# Designing a minibinder against a thioredoxin domain-containing protein

The target is a thioredoxin domain-containing protein: MIELLFFTGKTCGVCKALKPKLLEAVQGNFPKVNIRVVDVEEEVEFTGQSMVFTLPVVIIKVDGREMARFARSFAVYEVLDKLKRLGGK

The starting minibinder is: MRNLVKKLAKKAGIKKISPAEIFRIFDYMEEVAAKAAKGEPDMDEEDAKEVEAILNDPERKQAMWNLLIEILKEQ

In silico complex, binder last:
Amino acid sequence: MIELLFFTGKTCGVCKALKPKLLEAVQGNFPKVNIRVVDVEEEVEFTGQSMVFTLPVVIIKVDGREMARFARSFAVYEVLDKLKRLGGK
Amino acid sequence: MRNLVKKLAKKAGIKKISPAEIFRIFDYMEEVAAKAAKGEPDMDEEDAKEVEAILNDPERKQAMWNLLIEILKEQ
């Protein structure tokens, strides 16, 4: 099972611009990938436990194991390319 | 570490710690480290070195995060 964690916050302008592009692209290209949007202001402890200290962050987990992490500056296609290489469907 | 947090918050213009401000403090720490690497630190040399040490140590990053959570709960 592949899960994509998208860490975002209310005051993150980059996150707001990225979110619709990322979610639409992932859902359209990899409909079986589970997407979890994590509001860092709501889940502060989980955010720290995930070692997320900047925004935005995307973490890709396969069977509960972290296989990729994208932070601050990255493009949607980089995430899609990684999902393809990890066998996302 | 608590004294460093107070200095960082003051320089970042943060009066009260909230979940959003924790990220602003970490963003500012990255900026301090980047400028220090160019010889242009925004803080005195000793504080800038401590910032760099924290950023390069995942356990210290976690400790800083946990301290900020404690301060948030105290307010």

All structures and binding outcomes here are computed predictions, with no experiment behind them.

## 1. F to N at position 23

Problem: Is a mutant with F to N at position 23, in the binder's helix 2, likely to gain or lose affinity?

Solution: It is predicted to lose affinity, so the starting design remains the parent sequence, the best so far and the base for the next swap. A large nonpolar ring gives way to a small polar amide, but neither design can be placed reliably on the target, so contacts cannot explain the loss.

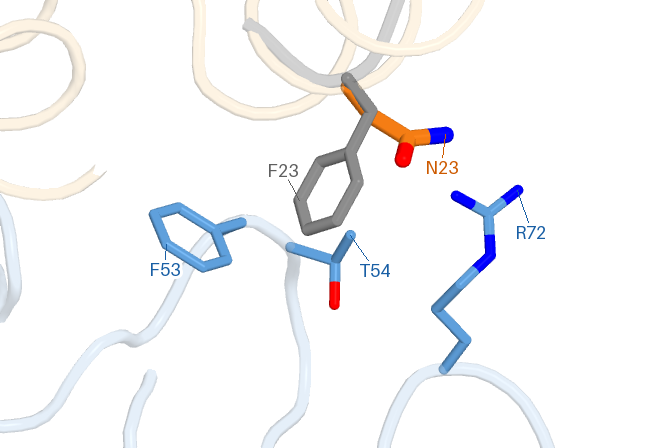
F to N at position 23, with the old binder laid onto the new pose, showing the old side chain in gray, the new in orange, and target F53, T54 and R72 in blue. These views use one predicted model apiece and draw its polar contacts as dashes; the text counts only contacts that most of the models share.

## 2. F to W at position 23, E to H at position 30

Problem: What is expected of F to W at position 23 together with E to H at position 30, both in helix 2?

Solution: Binding is expected to be impaired, and both swaps are dropped. One enlarges an aromatic side chain and the other removes a negative charge. They come together, with no dependable pose, so neither can be singled out.

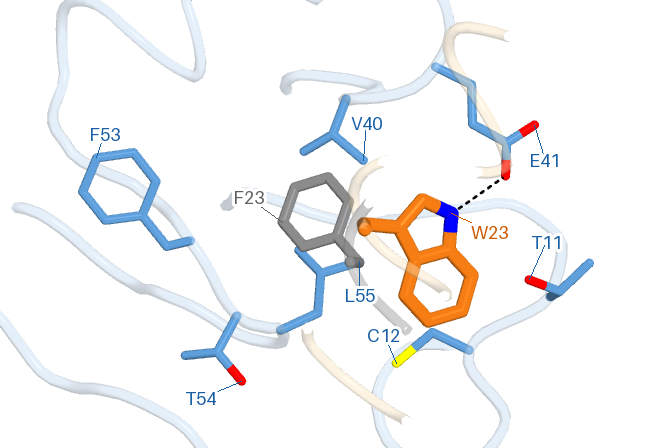
F to W at position 23, with target T11, C12, V40, E41, F53, T54 and L55.

## 3. E to A at position 52

Problem: Is binding tighter or looser after E to A at position 52, in the binder's helix 3?

Solution: Neither, really, according to the prediction. The binder's placement stays uncertain with or without this acidic side chain, and the parent sequence stands.

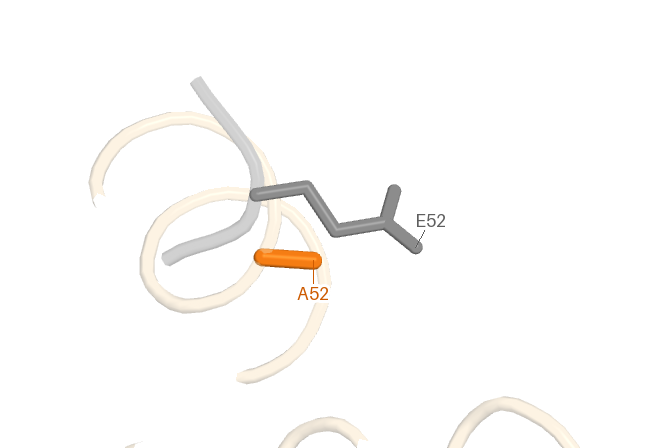
E to A at position 52, with no target residue close enough to draw.

## 4. A to H at position 20, Q to F at position 62

Problem: Does affinity rise or fall with A to H at position 20, in helix 2, and Q to F at position 62, in helix 4?

Solution: Predicted affinity roughly holds, and neither swap is kept. Both add bulk, but the binder still has no settled position, so this mutant says little about either site.

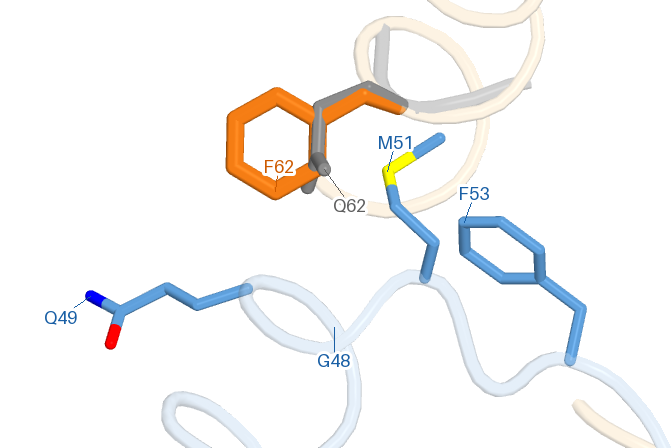
Q to F at position 62, with target G48, Q49, M51 and F53.

## 5. W to Y at position 65

Problem: How should W to Y at position 65, in helix 4, compare with the parent sequence?

Solution: Predicted binding improves, and this mutant becomes the parent sequence. Where W65 gives no trustworthy pose, the binder now has a defined one. Its Y65 lies against target V44, G48 and F53 and forms a hydrogen bond to the backbone of V44. Tyrosine plausibly suits this spot because its smaller ring fits against the target helix, where glycine leaves room, while its hydroxyl reaches the main chain.

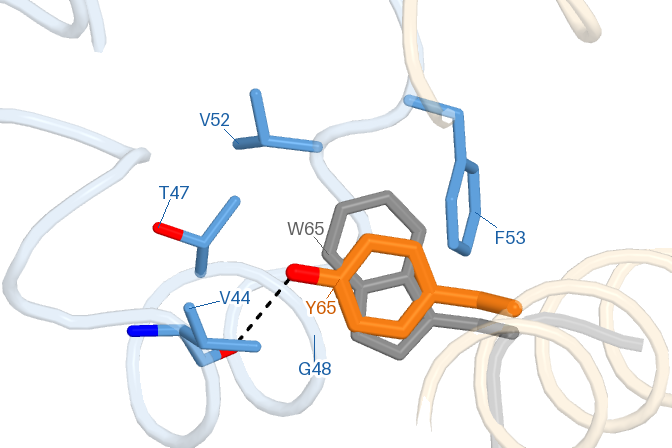
W to Y at position 65, with target V44, T47, G48, V52 and F53.

## 6. F to Y at position 23

Problem: Does F to Y at position 23 tighten or loosen binding?

Solution: Modelled binding is looser, so the swap is discarded. Binder F23 rests on target V40, T47, V52, F53, T54 and L55. Y23 hydrogen-bonds to the backbone of V52 but gives up T47, and elsewhere binder Q62 loses its contact with target M51. A hydroxyl may be awkward to accommodate in this largely nonpolar patch, even when it finds a partner.

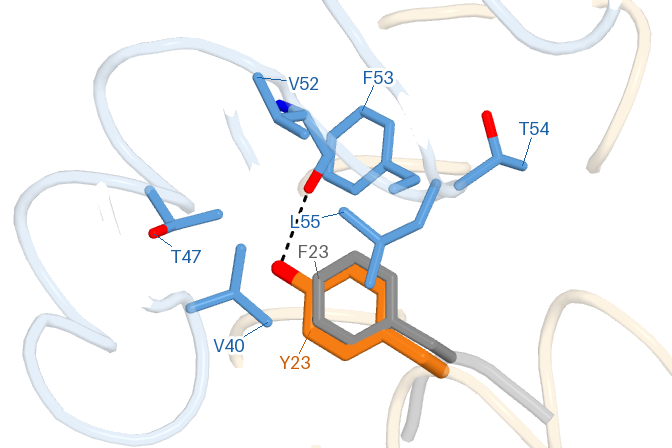
F to Y at position 23, with target V40, T47, V52, F53, T54 and L55.

## 7. F to I at position 23

Problem: Is F to I at position 23 likely to gain or lose affinity?

Solution: A gain is predicted, and I23 joins Y65 in the parent sequence. Isoleucine touches only target F53 and T54, letting go of V40, T47, V52 and L55, while binder Y65 now reaches target T47. A compact nonpolar side chain may let the rest of the binder seat better. Touching more target residues does not in itself make a side chain more useful.

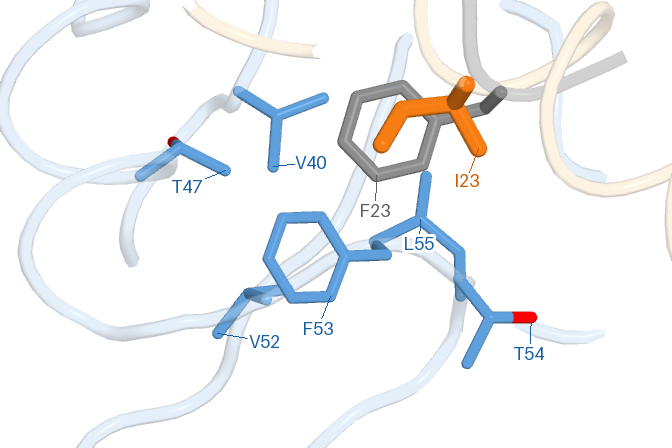
F to I at position 23, with target V40, T47, V52, F53, T54 and L55.

## 8. Q to Y at position 62

Problem: What binding outcome is expected from Q to Y at position 62?

Solution: Binding is expected to improve, and Y62 is carried forward. Binder Q62 hydrogen-bonds to the backbone of target G48 and touches M51. Y62 trades that bond for packing across G48, Q49 and M51, where the target helix runs into a loop. A broad ring probably covers this surface better than a flexible amide. The ring in mutant 4 brings no such gain, but it comes with another swap and no settled pose.

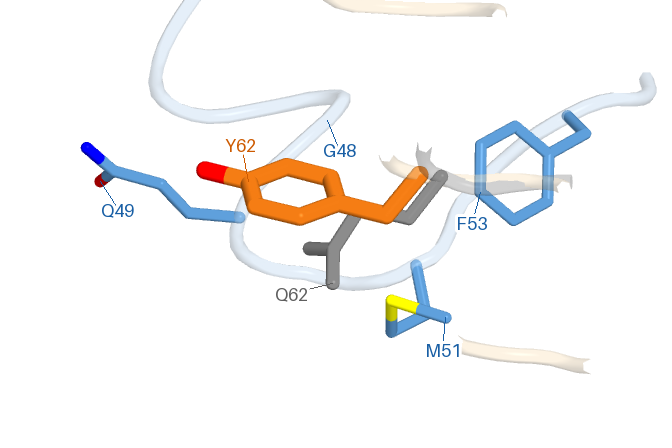
Q to Y at position 62, with target G48, Q49, M51 and F53.

## 9. E to K at position 70

Problem: Tighter or looser after E to K at position 70, in helix 4?

Solution: Computed binding is about the same, and the parent sequence keeps E70. Neither side chain makes lasting contact with the target, which probably explains why even a charge reversal matters so little.

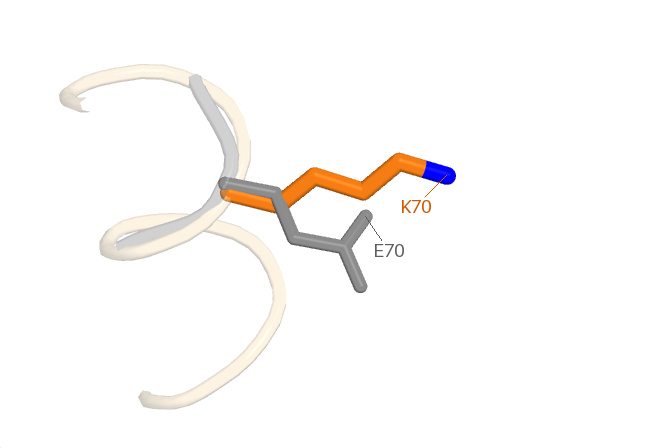
E to K at position 70, with no target residue near enough to show.

## 10. F to Y at position 26, L to I at position 68

Problem: Is affinity gained or lost with F to Y at position 26, in helix 2, and L to I at position 68, in helix 4?

Solution: The prediction is a gain, and both swaps enter the parent sequence. Binder Y26 leans on target F53 just as F26 does, and position 68 has no consistent target contact either way. Elsewhere, binder I23 picks up target L55. That suggests a small shift in how the helices sit, though neither swap can take the credit alone.

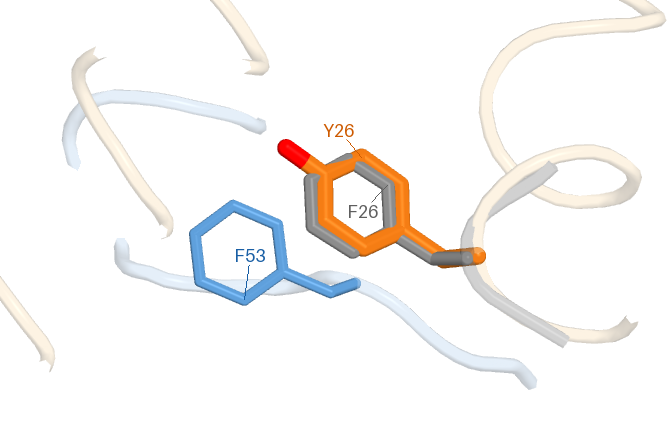
F to Y at position 26, with target F53.

## 11. Y to R at position 62

Problem: How does Y to R at position 62 fare against the parent sequence?

Solution: Predicted binding is severely impaired, so Y62 stays. Arginine keeps the contact with target M51 but loses G48 and Q49. Its flexible, charged side chain seems a poor substitute for a ring on this uncharged stretch, where it forms no salt bridge.

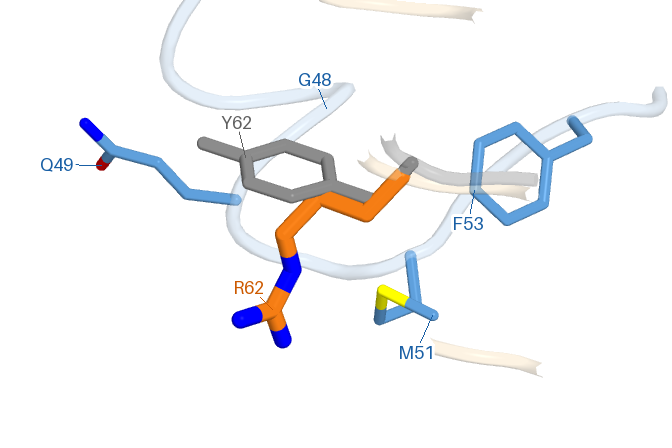
Y to R at position 62, with target G48, Q49, M51 and F53.

## 12. P to H at position 19, Y to I at position 65

Problem: Is binding tighter or looser with P to H at position 19, in helix 2, and Y to I at position 65?

Solution: It is predicted to be far looser, and neither swap is kept. In the parent sequence, P19 sits against target E41 and V44, while Y65 bonds to the V44 backbone and covers V44, T47, G48 and F53. The mutant can no longer be placed reliably. Losing the tyrosine's ring and hydroxyl is a plausible cause, but replacing the proline may also contribute.

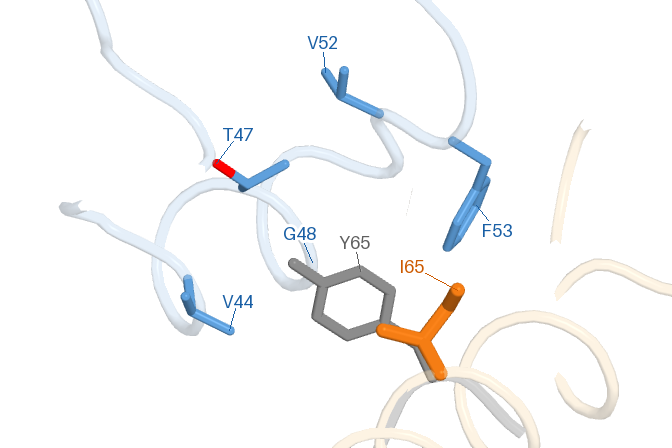
Y to I at position 65, with the mutant laid onto the earlier design's pose, beside target V44, T47, G48, V52 and F53.

## 13. A to G at position 20

Problem: Is A to G at position 20 likely to raise or lower affinity?

Solution: Likely neither, as predicted affinity holds, and the parent sequence keeps A20. Alanine rests on target E41, whereas glycine only grazes it, so this methyl contact appears to add little.

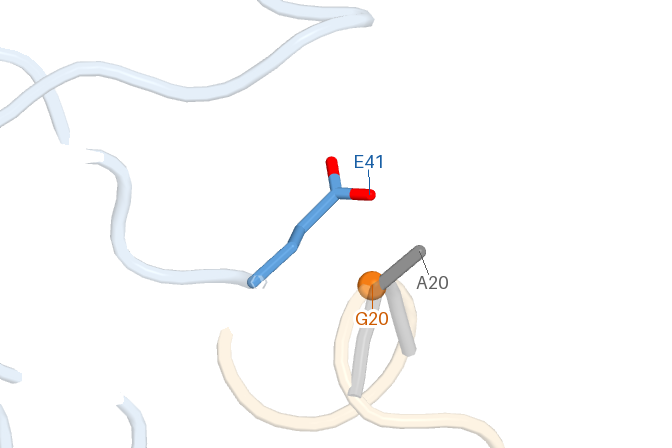
A to G at position 20, with target E41.

## 14. I to F at position 23, Y to F at position 65

Problem: What is expected when I to F at position 23 accompanies Y to F at position 65?

Solution: Binding is expected to be greatly impaired, and the parent sequence stands. Binder F23 adds target V40 and T47 to the F53, T54 and L55 that I23 touches. Binder F65 still meets target V44, G48 and F53, but loses T47 and, lacking a hydroxyl, the backbone hydrogen bond. This mutant alone cannot divide the loss between the swaps.

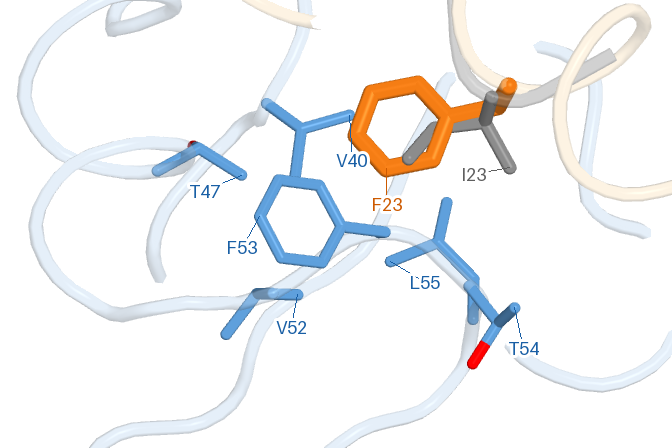
I to F at position 23, with target V40, T47, V52, F53, T54 and L55.

## 15. P to D at position 19

Problem: Does P to D at position 19 make binding tighter or looser?

Solution: Modelled binding is much looser, so P19 stays. Both residues touch target E41 and V44, so the contacts alone do not explain the drop. Aspartate does put a negative charge beside acidic E41 and nonpolar V44, which may be costly, and proline's rigid ring may also help shape this part of helix 2.

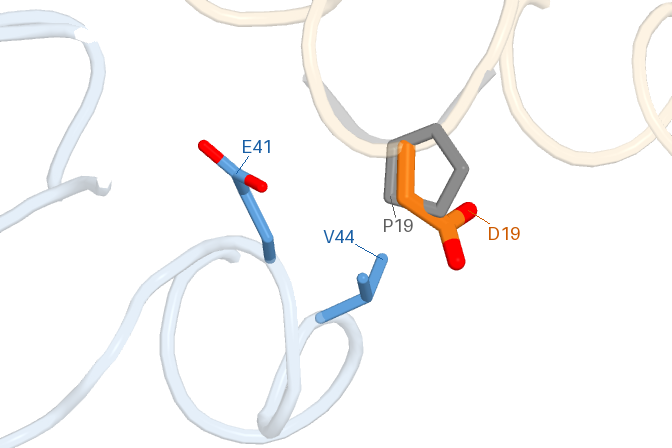
P to D at position 19, with target E41 and V44.

## 16. I to F at position 23

Problem: Does I to F at position 23, on its own, gain or lose affinity?

Solution: It loses predicted affinity, and I23 is retained. The ring reaches target V40, T47 and V52 as well as F53, T54 and L55, yet the wider footprint again fails to help. Mutant 14 differs from this one only by Y to F at position 65 and suffers a larger loss, which suggests that the hydroxyl of binder Y65 matters in its own right.

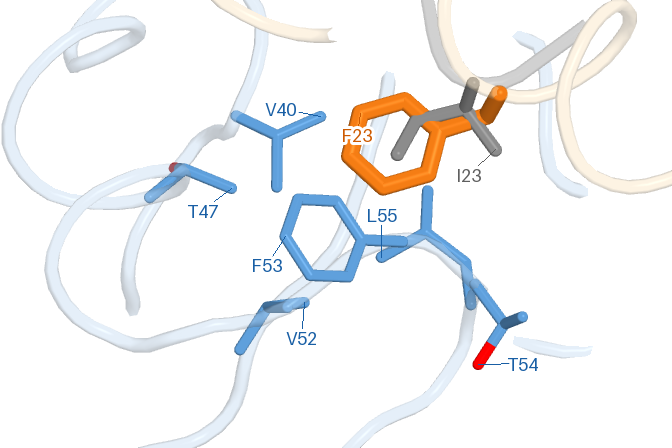
I to F at position 23, beside target V40, T47, V52, F53, T54 and L55.

## 17. P to R at position 19, Y to F at position 62

Problem: How should a mutant with P to R at position 19 and Y to F at position 62 compare with the parent sequence?

Solution: Predicted binding is impaired, and both swaps are dropped. Binder R19 still touches target E41 and V44 and adds a hydrogen bond to the E41 backbone, while binder F62 keeps target G48, Q49 and M51. These contacts do not account for the loss, which could stem from either swap or both.

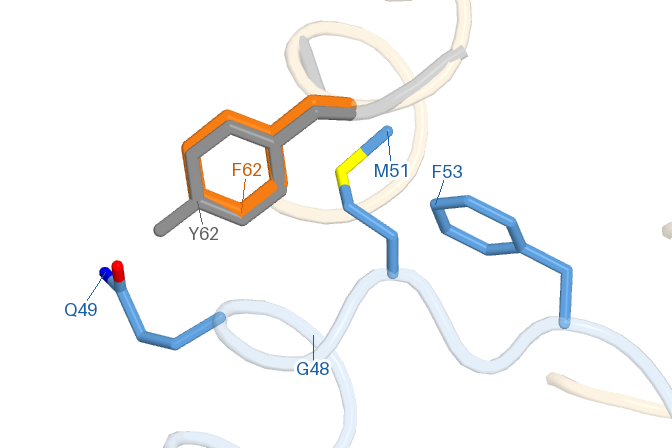
Y to F at position 62, with target G48, Q49, M51 and F53.

## What this target wants from a binder

The best design overall is mutant 10: MRNLVKKLAKKAGIKKISPAEIIRIYDYMEEVAAKAAKGEPDMDEEDAKEVEAILNDPERKYAMYNLIIEILKEQ

It carries F to I at position 23, F to Y at position 26, Q to Y at position 62, W to Y at position 65 and L to I at position 68. It is predicted to bind far better than the starting design, through a confidently modelled interface on helices 2 and 4.

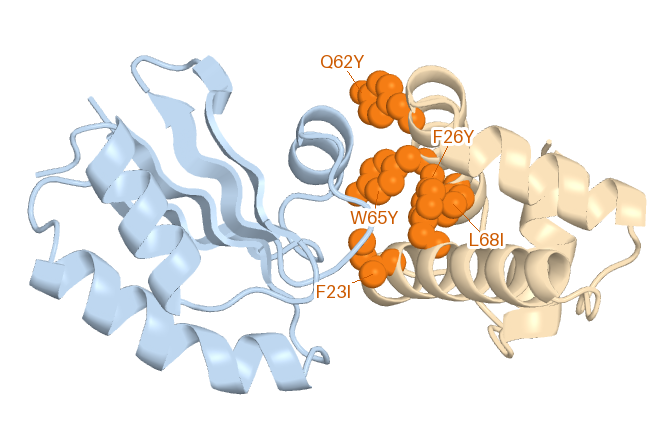
The whole final complex, with the target in pale blue, the binder in pale orange and the side chains that differ from the start as orange spheres.

On helix 4, the predictions favor tyrosine at binder position 65, with its ring against target V44, T47, G48 and F53 and a hydrogen bond to the V44 backbone. They also favor tyrosine at position 62, spread over target G48, Q49 and M51.

On helix 2, they favor a compact nonpolar isoleucine at position 23, against the target loop at F53, T54 and L55, and proline at position 19, beside target E41 and V44. Binder Y26 also meets target F53, but its benefit is seen only together with I68.

Further contacts are modelled but untested by any swap. Binder K61 touches target F53 and binder I69 touches target V44, while binder D27 and K73 form salt bridges with target R72 and E45, respectively.

The predictions argue against aromatic rings or asparagine at position 23, aspartate at 19, arginine at 62, and giving up the tyrosine hydroxyl at 65. They are largely indifferent to glycine at 20, alanine at 52 and lysine at 70. An extra contact or hydrogen bond appears to help only when the side chain making it also suits the size and polarity of its site.